Researcher: The target is integration host factor subunit alpha from Thermodesulfobacteriota.

Its sequence is: MAVTKDDIVARVHELGFSKKQAVDLVETLIEIMKSTLERGEDILISGFGKFCVKSKKPRRGRNPATGEDLMLRARRVITFKCSGKLRNKINAASPAPAVPAEADQSAMP

The starting antibody Fv, numbered sequentially along each chain, is: VH: EVKLEESGGGLVQPGGSMKLSCAASGFTFSEQIMDWVRQSPEKGLEWVAEIKTKKNGYAIHYAESVKGRFTVSRDDSKSSVYLQMNSLRAEDTGIYYCSGDDFDYWGQGTLVTVSA VL: QVVLTQSPGIMSASPGEKVTITCSASSSIIAVYWFQQKPGTSPKLWIYSTSKLESGVPARFRGSGSGTSYSLTISRMEAEDAATYYCQQNNFDSSTFGGGTKLEIK

The predicted pose of the binder on its target:
Amino acid sequence: MAVTKDDIVARVHELGFSKKQAVDLVETLIEIMKSTLERGEDILISGFGKFCVKSKKPRRGRNPATGEDLMLRARRVITFKCSGKLRNKINAASPAPAVPAEADQSAMP
Amino acid sequence: EVKLEESGGGLVQPGGSMKLSCAASGFTFSEQIMDWVRQSPEKGLEWVAEIKTKKNGYAIHYAESVKGRFTVSRDDSKSSVYLQMNSLRAEDTGIYYCSGDDFDYWGQGTLVTVSA
Amino acid sequence: QVVLTQSPGIMSASPGEKVTITCSASSSIIAVYWFQQKPGTSPKLWIYSTSKLESGVPARFRGSGSGTSYSLTISRMEAEDAATYYCQQNNFDSSTFGGGTKLEIK
């Protein structure tokens, strides 16, 4: 099951904030992130990752019915780049490889 | 029905001491952060102190104007919160409310008058 | 500590008139709470989390704002709205109230 906003609020509440304060903090953090990305600005959270707004250029396409050129409109997308610290933490929790390594003792150092 | 009832107010001389009590019912008292708020004609509403829950180690915070002179405490078994006020000054005069559940619940208040 | 400054300190409004009460913070805060108080009674939580109406609060009330600037608006003044209104902010370890705005009916 995915962690929800309400789950995050509950964890903040456990720290000693009131329930309403915890909601205020979590909702405000999310709103700051939304408005930042809406402005086309990146969000960098050290040790976690970087949210980037990327513009996709207009490009030529083809009308499949007529064969005529057409222009695909520009759009914006959001990408996330994981920090090295986060990537290492995730991979340290990964299950062990399913393939046994014991078959190859002939390898030299 | 939620009820908060303050008591212990009255007349006291400057430099004197007084202890206020607040008895609560109608909600799970032990799960609520409790606050004291006072009111005077000169300053309106003024937050005085908070005491958090057992899960938060009963952490206590005071307004700067009362720090060192006032002590808040609670007794979850009696659903009660207390305010010990020492070294009282004229500017401590006002109606003292206890409040809970993110200031959803208020008592009727108890009047404290600090006058020579 | 954050200082909340309410404006005006006192005002009058006729029935049906739009009313706006402001609350300015000395530094950026994340939310404001509003309380209504009538003479001889305890304060009542009226608006929480800046814009959310407490149960039983008439829909003519609106809260708004962000950063350092917040307001309470009554779209059409009614006689029962005459009261003193306080704004409040809450931190982890402290709370502050504005000085109050006394709203009277003409």
């Amino acid at each position: 099951m995915a962690v929800t906003k309400d789950d995050i609020v509950a964890r903040v509440h456990e720290l000693g904030f009131s329930k309403k304060q915890a909601v205020d903090l979590v909702e405000t953090l999310i709103e700051i992130m939304k408005s930042t990305l809406e402005r086309g600005e990146d969000i960098l959270i050290s040790g976690f990752g970087k949210f980037c707004v990327k513009s996709k250029k207009p490009r030529r396409g083809r009308n499949p019915a007529t064969g005529e050129d057409l222009m695909l409109r520009a759009r914006r997308v959001i990408t996330f780049k994981c920090s090295g610290k986060l990537r290492n933490k995730i991979n340290a929790a990964s299950p062990a490889p399913a393939v046994p390594a014991e078959a190859d003792q002939s390898a030299m150092p | 029905e939620v009820k908060l009832e303050e008591s212990g107010g009255g007349l006291v001389q400057p430099g004197g001491s007084m202890k206020l009590s607040c008895a609560a019912s109608g909600f799970t008292f032990s799960e609520q952060i409790m606050d004291w708020v006072r009111q005077s004609p000169e300053k309106g509403l003024e937050w005085v102190a908070e005491i958090k829950t057992k899960k938060n180690g009963y952490a206590i915070h005071y307004a700067e104007s009362v720090k060192g002179r006032f002590t808040v405490s609670r007794d979850d078994s009696k659903s009660s919160v207390y305010l010990q006020m020492n070294s009282l000054r004229a500017e401590d005069t006002g109606i003292y409310y206890c409040s809970g559940d993110d200031f959803d619940y208020w008592g009727q208040g108890t009047l404290v008058t600090v006058s020579a | 500590q954050v200082v909340l400054t309410q404006s005006p300190g006192i005002m009058s409004a006729s029935p049906g008139e739009k009313v706006t009460i402001t609350c300015s913070a000395s530094s950026s805060i994340i939310a404001v709470y509003w309380f209504q108080q009538k003479p001889g009674t305890s304060p009542k939580l009226w608006i929480y989390s800046t814009s959310k109406l407490e149960s039983g609060v008439p829909a003519r009330f609106r809260g708004s704002g962000s950063g350092t600037s917040y307001s309470l608006t009554i779209s059409r003044m009614e006689a029962e709205d005459a009261a003193t209104y306080y704004c409040q902010q809450n931190n982890f370890d402290s709370s502050t109230f504005g000085g109050g705005t006394k709203l009277e009916i003409k």

Modeller: All structures and binding effects here are computed predictions, and none has been tested by experiment.

Researcher: What does light-chain Y33S, in CDR-L1, do?

Modeller: It finishes about level with the starting design in silico. Light-chain Tyr33 rests against the target's Lys20 and hydrogen-bonds to its Asp24, while the much shorter serine keeps no consistent contact. The contacts don't explain why that loss costs so little. The starting design remains the best so far.

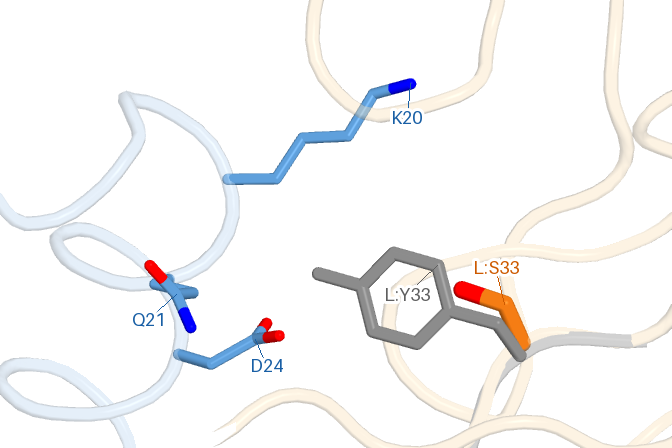
Light-chain Y33S near target Lys20, Gln21 and Asp24, with the old side chain in gray, the new one in orange and target residues in blue. These views use one predicted model apiece and draw its polar contacts as dashes; some don't hold up in repeat predictions, and the text doesn't count them.

Researcher: How does heavy-chain I33V + N56W fare together with light-chain N91K?

Modeller: The calculation strongly disfavors this variant. In the starting design, heavy-chain Ile33 in CDR-H1 sits against target Ser18, and heavy-chain Asn56 in CDR-H2 hydrogen-bonds to the backbone of target Glu14. The backbone of light-chain Asn91, in CDR-L3, bonds to target Gln21. The variant cannot be placed reliably on the target, so its contacts are unknown, and this comparison alone cannot single out a change. None is kept.

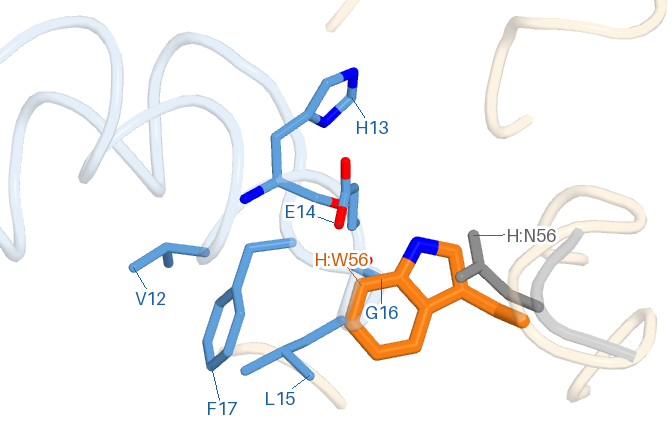
Heavy-chain N56W, with the variant laid onto the earlier design's pose, beside target residues Val12 through Phe17.

Researcher: And light-chain K52R, in CDR-L2?

Modeller: The calculation has no real preference. Lysine forms a salt bridge with target Glu27, and arginine forms the same bridge. Both carry a positive charge on a long, flexible side chain, which probably makes them interchangeable here. Light-chain Lys52 stays.

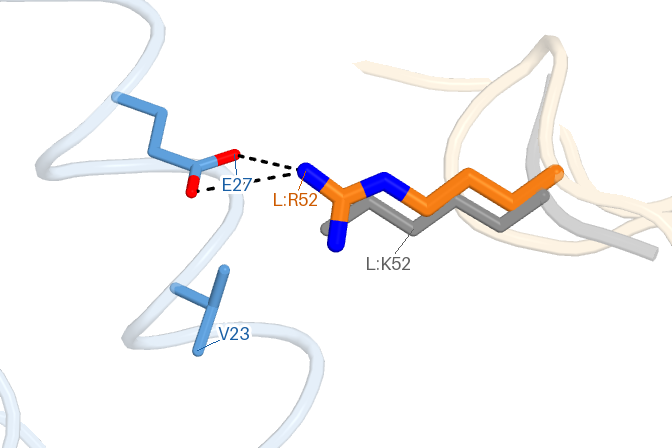
Light-chain K52R with target Val23 and Glu27.

Researcher: What about heavy-chain I33V by itself?

Modeller: It underperforms the starting design by a wide margin in silico. Isoleucine leans on target Ser18, but with valine, just one carbon smaller, the predicted binding arrangement becomes uncertain. I infer that this position needs enough reach to meet the target's loop. This change could also account for the earlier combined result, though that doesn't show its companions were harmless. Isoleucine is retained.

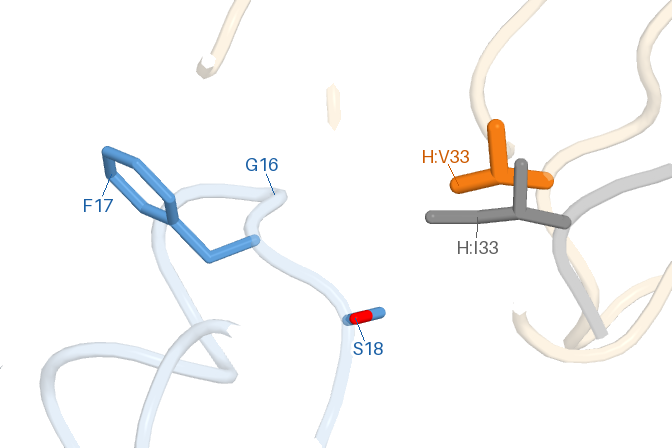
Heavy-chain I33V beside target Gly16, Phe17 and Ser18.

Researcher: What happens with light-chain F92L, in CDR-L3?

Modeller: That variant is disfavored by the calculation and set aside. Light-chain Phe92 lies against Gly16 and Phe17 in the target's loop, whereas the leucine variant yields no trustworthy placement. Glycine has no side chain, so it leaves backbone exposed for a flat ring to cover. Leucine is hydrophobic too, but its branched shape may suit that surface less well.

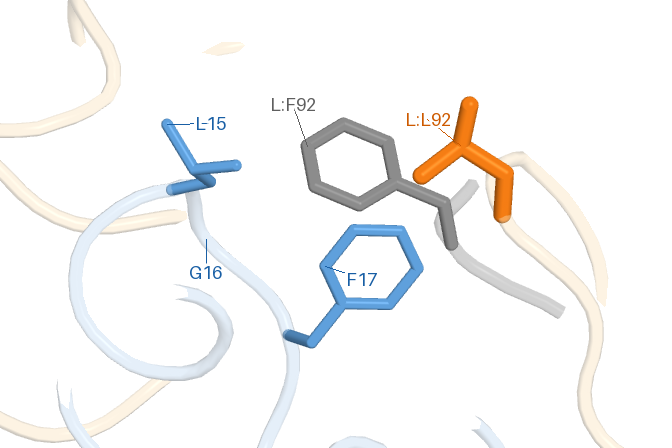
Light-chain F92L next to target Leu15, Gly16 and Phe17.

Researcher: How does light-chain I30M + Y33R + S49P compare?

Modeller: In silico, it heavily underperforms the starting design. All these positions face a target helix. Light-chain Ile30 in CDR-L1 nestles against target Asp24, Leu25 and Thr28, while light-chain Tyr33 and Ser49, the latter in CDR-L2, each hydrogen-bond to Asp24.

Proline has no hydroxyl and constrains the backbone, arginine could bring positive charge close to target Lys20, and methionine is more flexible than isoleucine. Any of these might matter, but the modelled complex is too uncertain to say, and the changes come together. None carries forward.

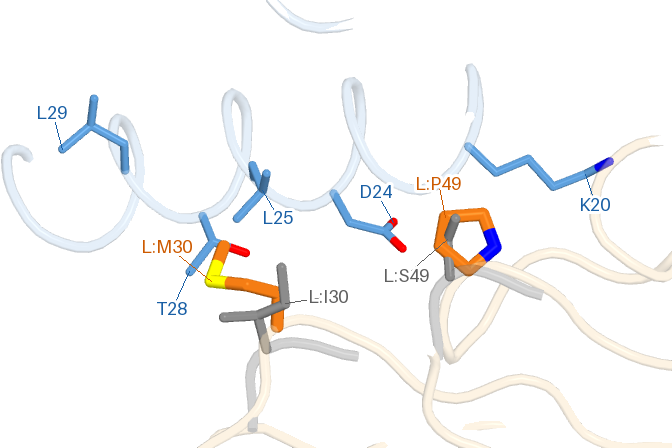
Light-chain I30M and S49P, with the variant laid onto the earlier design's pose, near target Lys20, Asp24, Leu25, Thr28 and Leu29.

Researcher: What does the calculation make of heavy-chain I33F?

Modeller: It favors this variant over the starting design. Where isoleucine meets only target Ser18, phenylalanine spreads across His13, Gly16, Phe17 and Ser18, covering the end of a helix and the loop that follows. The broad ring probably fills space that isoleucine leaves open, which fits the poor showing of the smaller valine. This becomes the best design so far, and heavy-chain Phe33 carries forward.

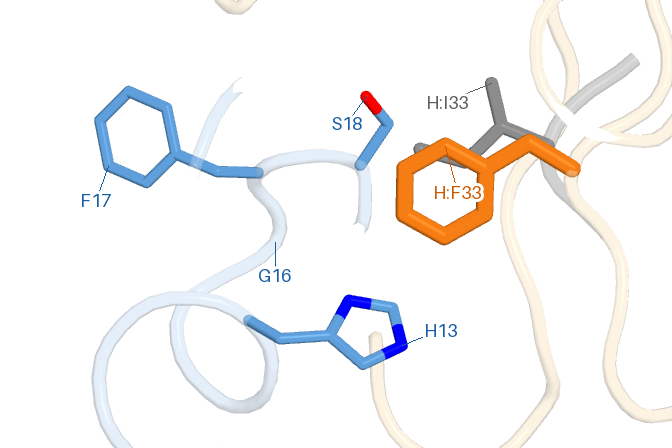
Heavy-chain I33F with target His13, Gly16, Phe17 and Ser18.

Researcher: From there, what does heavy-chain F33Q do?

Modeller: It sharply underperforms the best design so far in silico. With glutamine replacing the ring that covers target His13 and Gly16 through Ser18, no dependable binding geometry emerges. Glutamine has length, but it is polar and flexible. Taken with valine and isoleucine, this suggests that the position needs nonpolar bulk as well as reach. Phenylalanine stays.

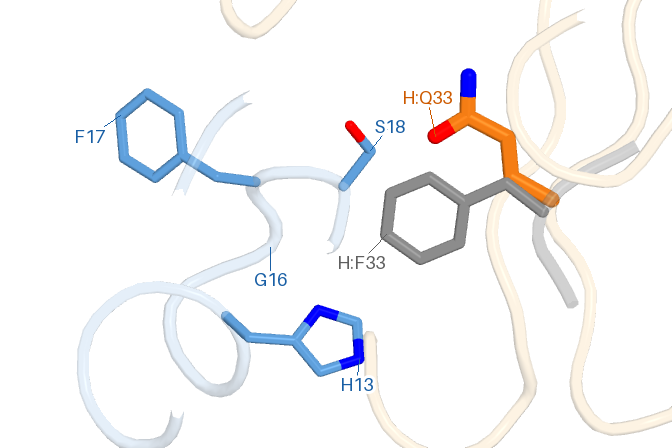
Heavy-chain F33Q alongside target His13, Gly16, Phe17 and Ser18.

Researcher: And light-chain F92Y?

Modeller: It roughly ties with the best design so far in silico. Tyrosine preserves the ring's contact with target Gly16 and Phe17 and adds a hydrogen bond to the backbone of target Leu15. A new hydrogen bond often replaces one made with water, which may be why there is no clear predicted gain. Given the leucine result, the ring seems to be what counts. The change is not adopted on its own.

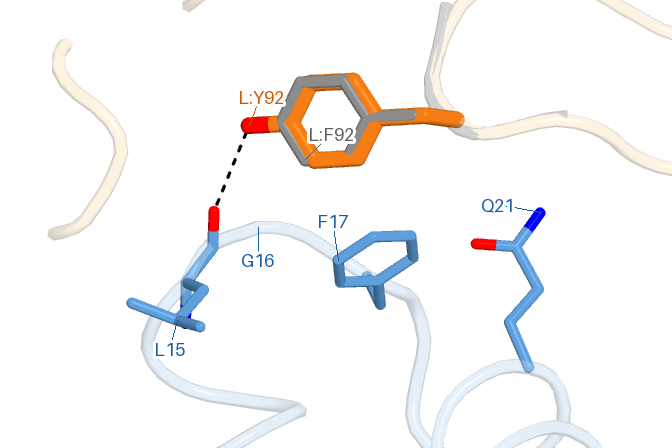
Light-chain F92Y near target Leu15, Gly16, Phe17 and Gln21.

Researcher: What about heavy-chain D101Q with light-chain N90R + F92Y?

Modeller: This combination outperforms the best design so far in silico and takes its place, with all three changes kept. Heavy-chain position 101, in CDR-H3, only grazes target Lys20 as either aspartate or glutamine. In CDR-L3, light-chain Arg90 rests on target Gln21 as the asparagine does, and light-chain Tyr92 again bonds to the backbone of target Leu15. Heavy-chain Lys52, in CDR-H2, also picks up packing against target Gly16.

Since F92Y alone is about neutral, the other changes probably contribute, separately or in concert with it. Both make the binder's net charge more positive, but their contacts offer no clear explanation, and neither can be credited individually.

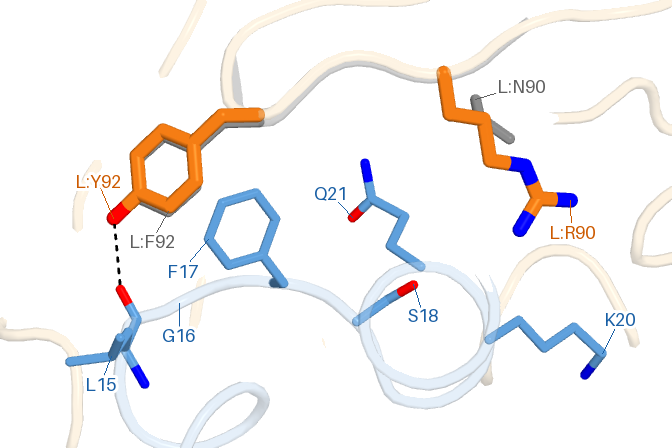
Light-chain F92Y and N90R with target Leu15 through Ser18, Lys20 and Gln21.

Researcher: How does light-chain N91S fare?

Modeller: It is neither favored nor disfavored by the calculation. The hydrogen bond to target Gln21 comes from the binder's backbone, and it persists with serine. That is probably why this exchange of small polar side chains matters so little. Light-chain Asn91 remains.

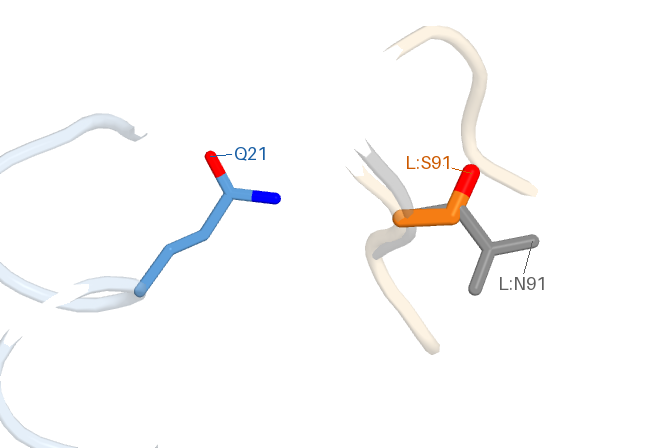
Light-chain N91S beside target Gln21.

Researcher: What comes of heavy-chain D102E + D104Y with light-chain S49L?

Modeller: The variant is strongly disfavored relative to the best design so far. In that design, heavy-chain Asp102 in CDR-H3 hydrogen-bonds to target Ser18 and to the backbone of Lys19 and Lys20, and also lies against Lys20. Heavy-chain Asp104 forms a salt bridge with the same lysine, and light-chain Ser49 bonds to target Asp24.

Backbone NH groups at the start of a helix are natural partners for a short acidic side chain, and glutamate may be too long for that fit. Tyrosine removes a negative charge, and leucine removes a hydroxyl. These are only possible causes, as the variant has no reliable modelled placement and the changes are not separated. All are dropped.

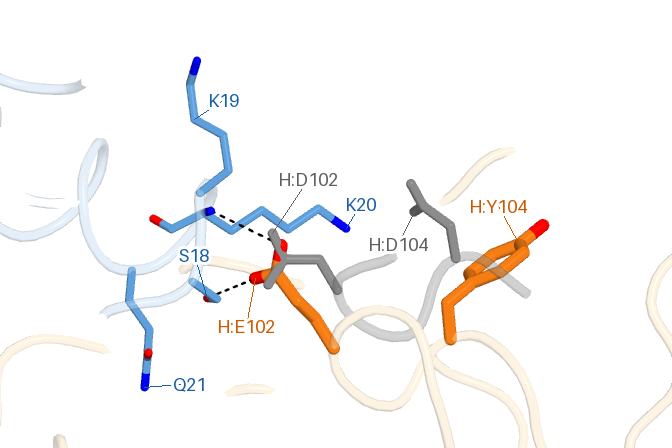
Heavy-chain D102E and D104Y near target Ser18, Lys19, Lys20 and Gln21.

Researcher: And heavy-chain N56L?

Modeller: In silico, it performs much like the best design so far. Asparagine's hydrogen bond to the backbone of target Glu14 gives way to leucine's contact with target Gly16, while heavy-chain Lys52 stops packing against that glycine. The gain and losses may offset each other, and the asparagine's bond appears dispensable. The change is not kept.

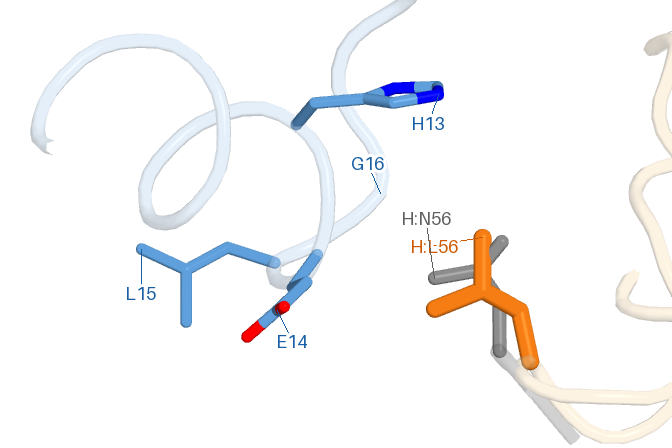
Heavy-chain N56L with target His13, Glu14, Leu15 and Gly16.

Researcher: What does light-chain Y48K, in the framework, do?

Modeller: The calculation disfavors it by a large margin. Light-chain Tyr48 lies against target Lys20, whereas the new lysine finds no lasting contact and the antibody is predicted to sit differently on the target. An aromatic face suits the hydrocarbon stem of a lysine and can attract its positive charge. Replacing that face with a like charge plausibly loses the packing and adds repulsion. The change is rejected.

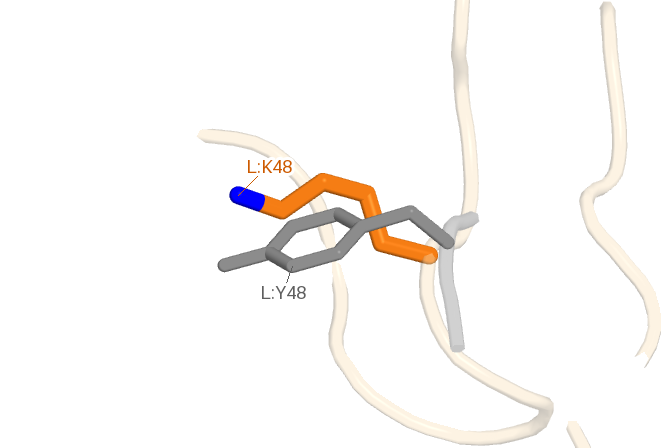
Light-chain Y48K, with the old binder laid onto the new pose and no target residue close enough to be drawn.

Researcher: And light-chain Y48W?

Modeller: It outperforms the best design so far in silico and is adopted. Tryptophan keeps the contact with target Lys20 and extends to Val23, about a turn along the helix. Light-chain Tyr33 also gains packing against target Asp24, while heavy-chain Asn56 loses its bond to the backbone of target Glu14. The larger ring system probably helps by covering more nonpolar surface while still suiting the target's lysine.

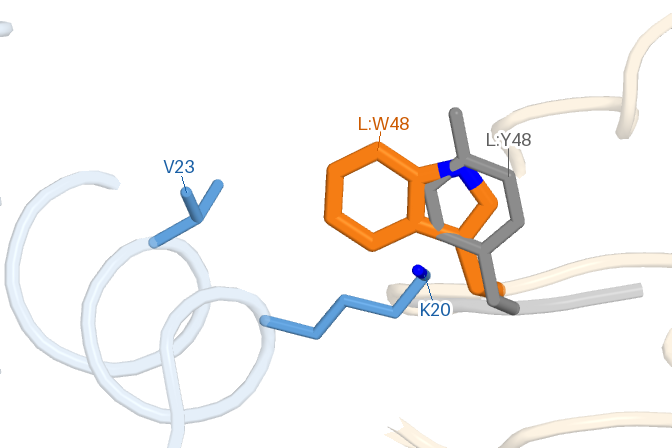
Light-chain Y48W with target Lys20 and Val23.

Researcher: Which design is best overall?

Modeller: That last variant, which carries heavy-chain I33F + D101Q and light-chain Y48W + N90R + F92Y. It far outperforms the starting design in silico, although its interface is predicted with only moderate confidence.

Its sequence is: VH: EVKLEESGGGLVQPGGSMKLSCAASGFTFSEQFMDWVRQSPEKGLEWVAEIKTKKNGYAIHYAESVKGRFTVSRDDSKSSVYLQMNSLRAEDTGIYYCSGQDFDYWGQGTLVTVSA VL: QVVLTQSPGIMSASPGEKVTITCSASSSIIAVYWFQQKPGTSPKLWIWSTSKLESGVPARFRGSGSGTSYSLTISRMEAEDAATYYCQQRNYDSSTFGGGTKLEIK

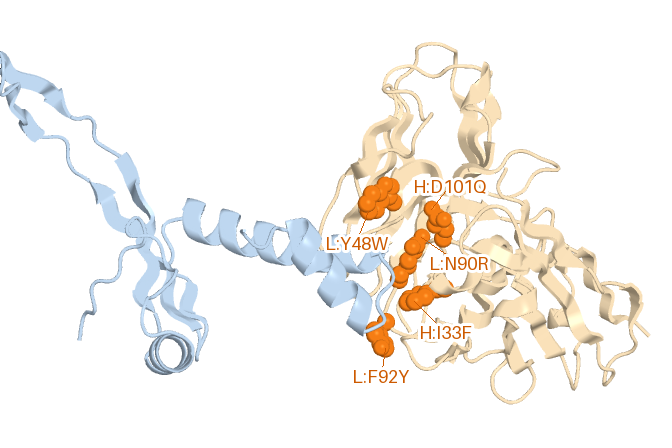
The whole final complex, with the target in pale blue, the binder in pale orange and the side chains that differ from the start as orange spheres.

Researcher: What does this target want from a binder?

Modeller: The predictions favor aromatic rings over the target's loop from Gly16 to Ser18 and the helix after it. That means phenylalanine at heavy-chain 33, phenylalanine or tyrosine at light-chain 92, and tryptophan at light-chain 48, against target Lys20 and Val23.

The favored design also keeps heavy-chain Asp102 and Asp104 around target Ser18 to Lys20, light-chain Ser49 at target Asp24, and light-chain Ile30 against target Asp24 and Thr28, though none of these is varied alone. Lysine or arginine at light-chain 52 pairs with target Glu27. There is some latitude for serine at light-chain 33 or 91 and for leucine at heavy-chain 56.

The calculation argues against a small or polar side chain at heavy-chain 33, leucine in place of the ring at light-chain 92, and lysine at light-chain 48. It also cautions against changing several of the polar contacts around target Lys20 and Asp24 at once.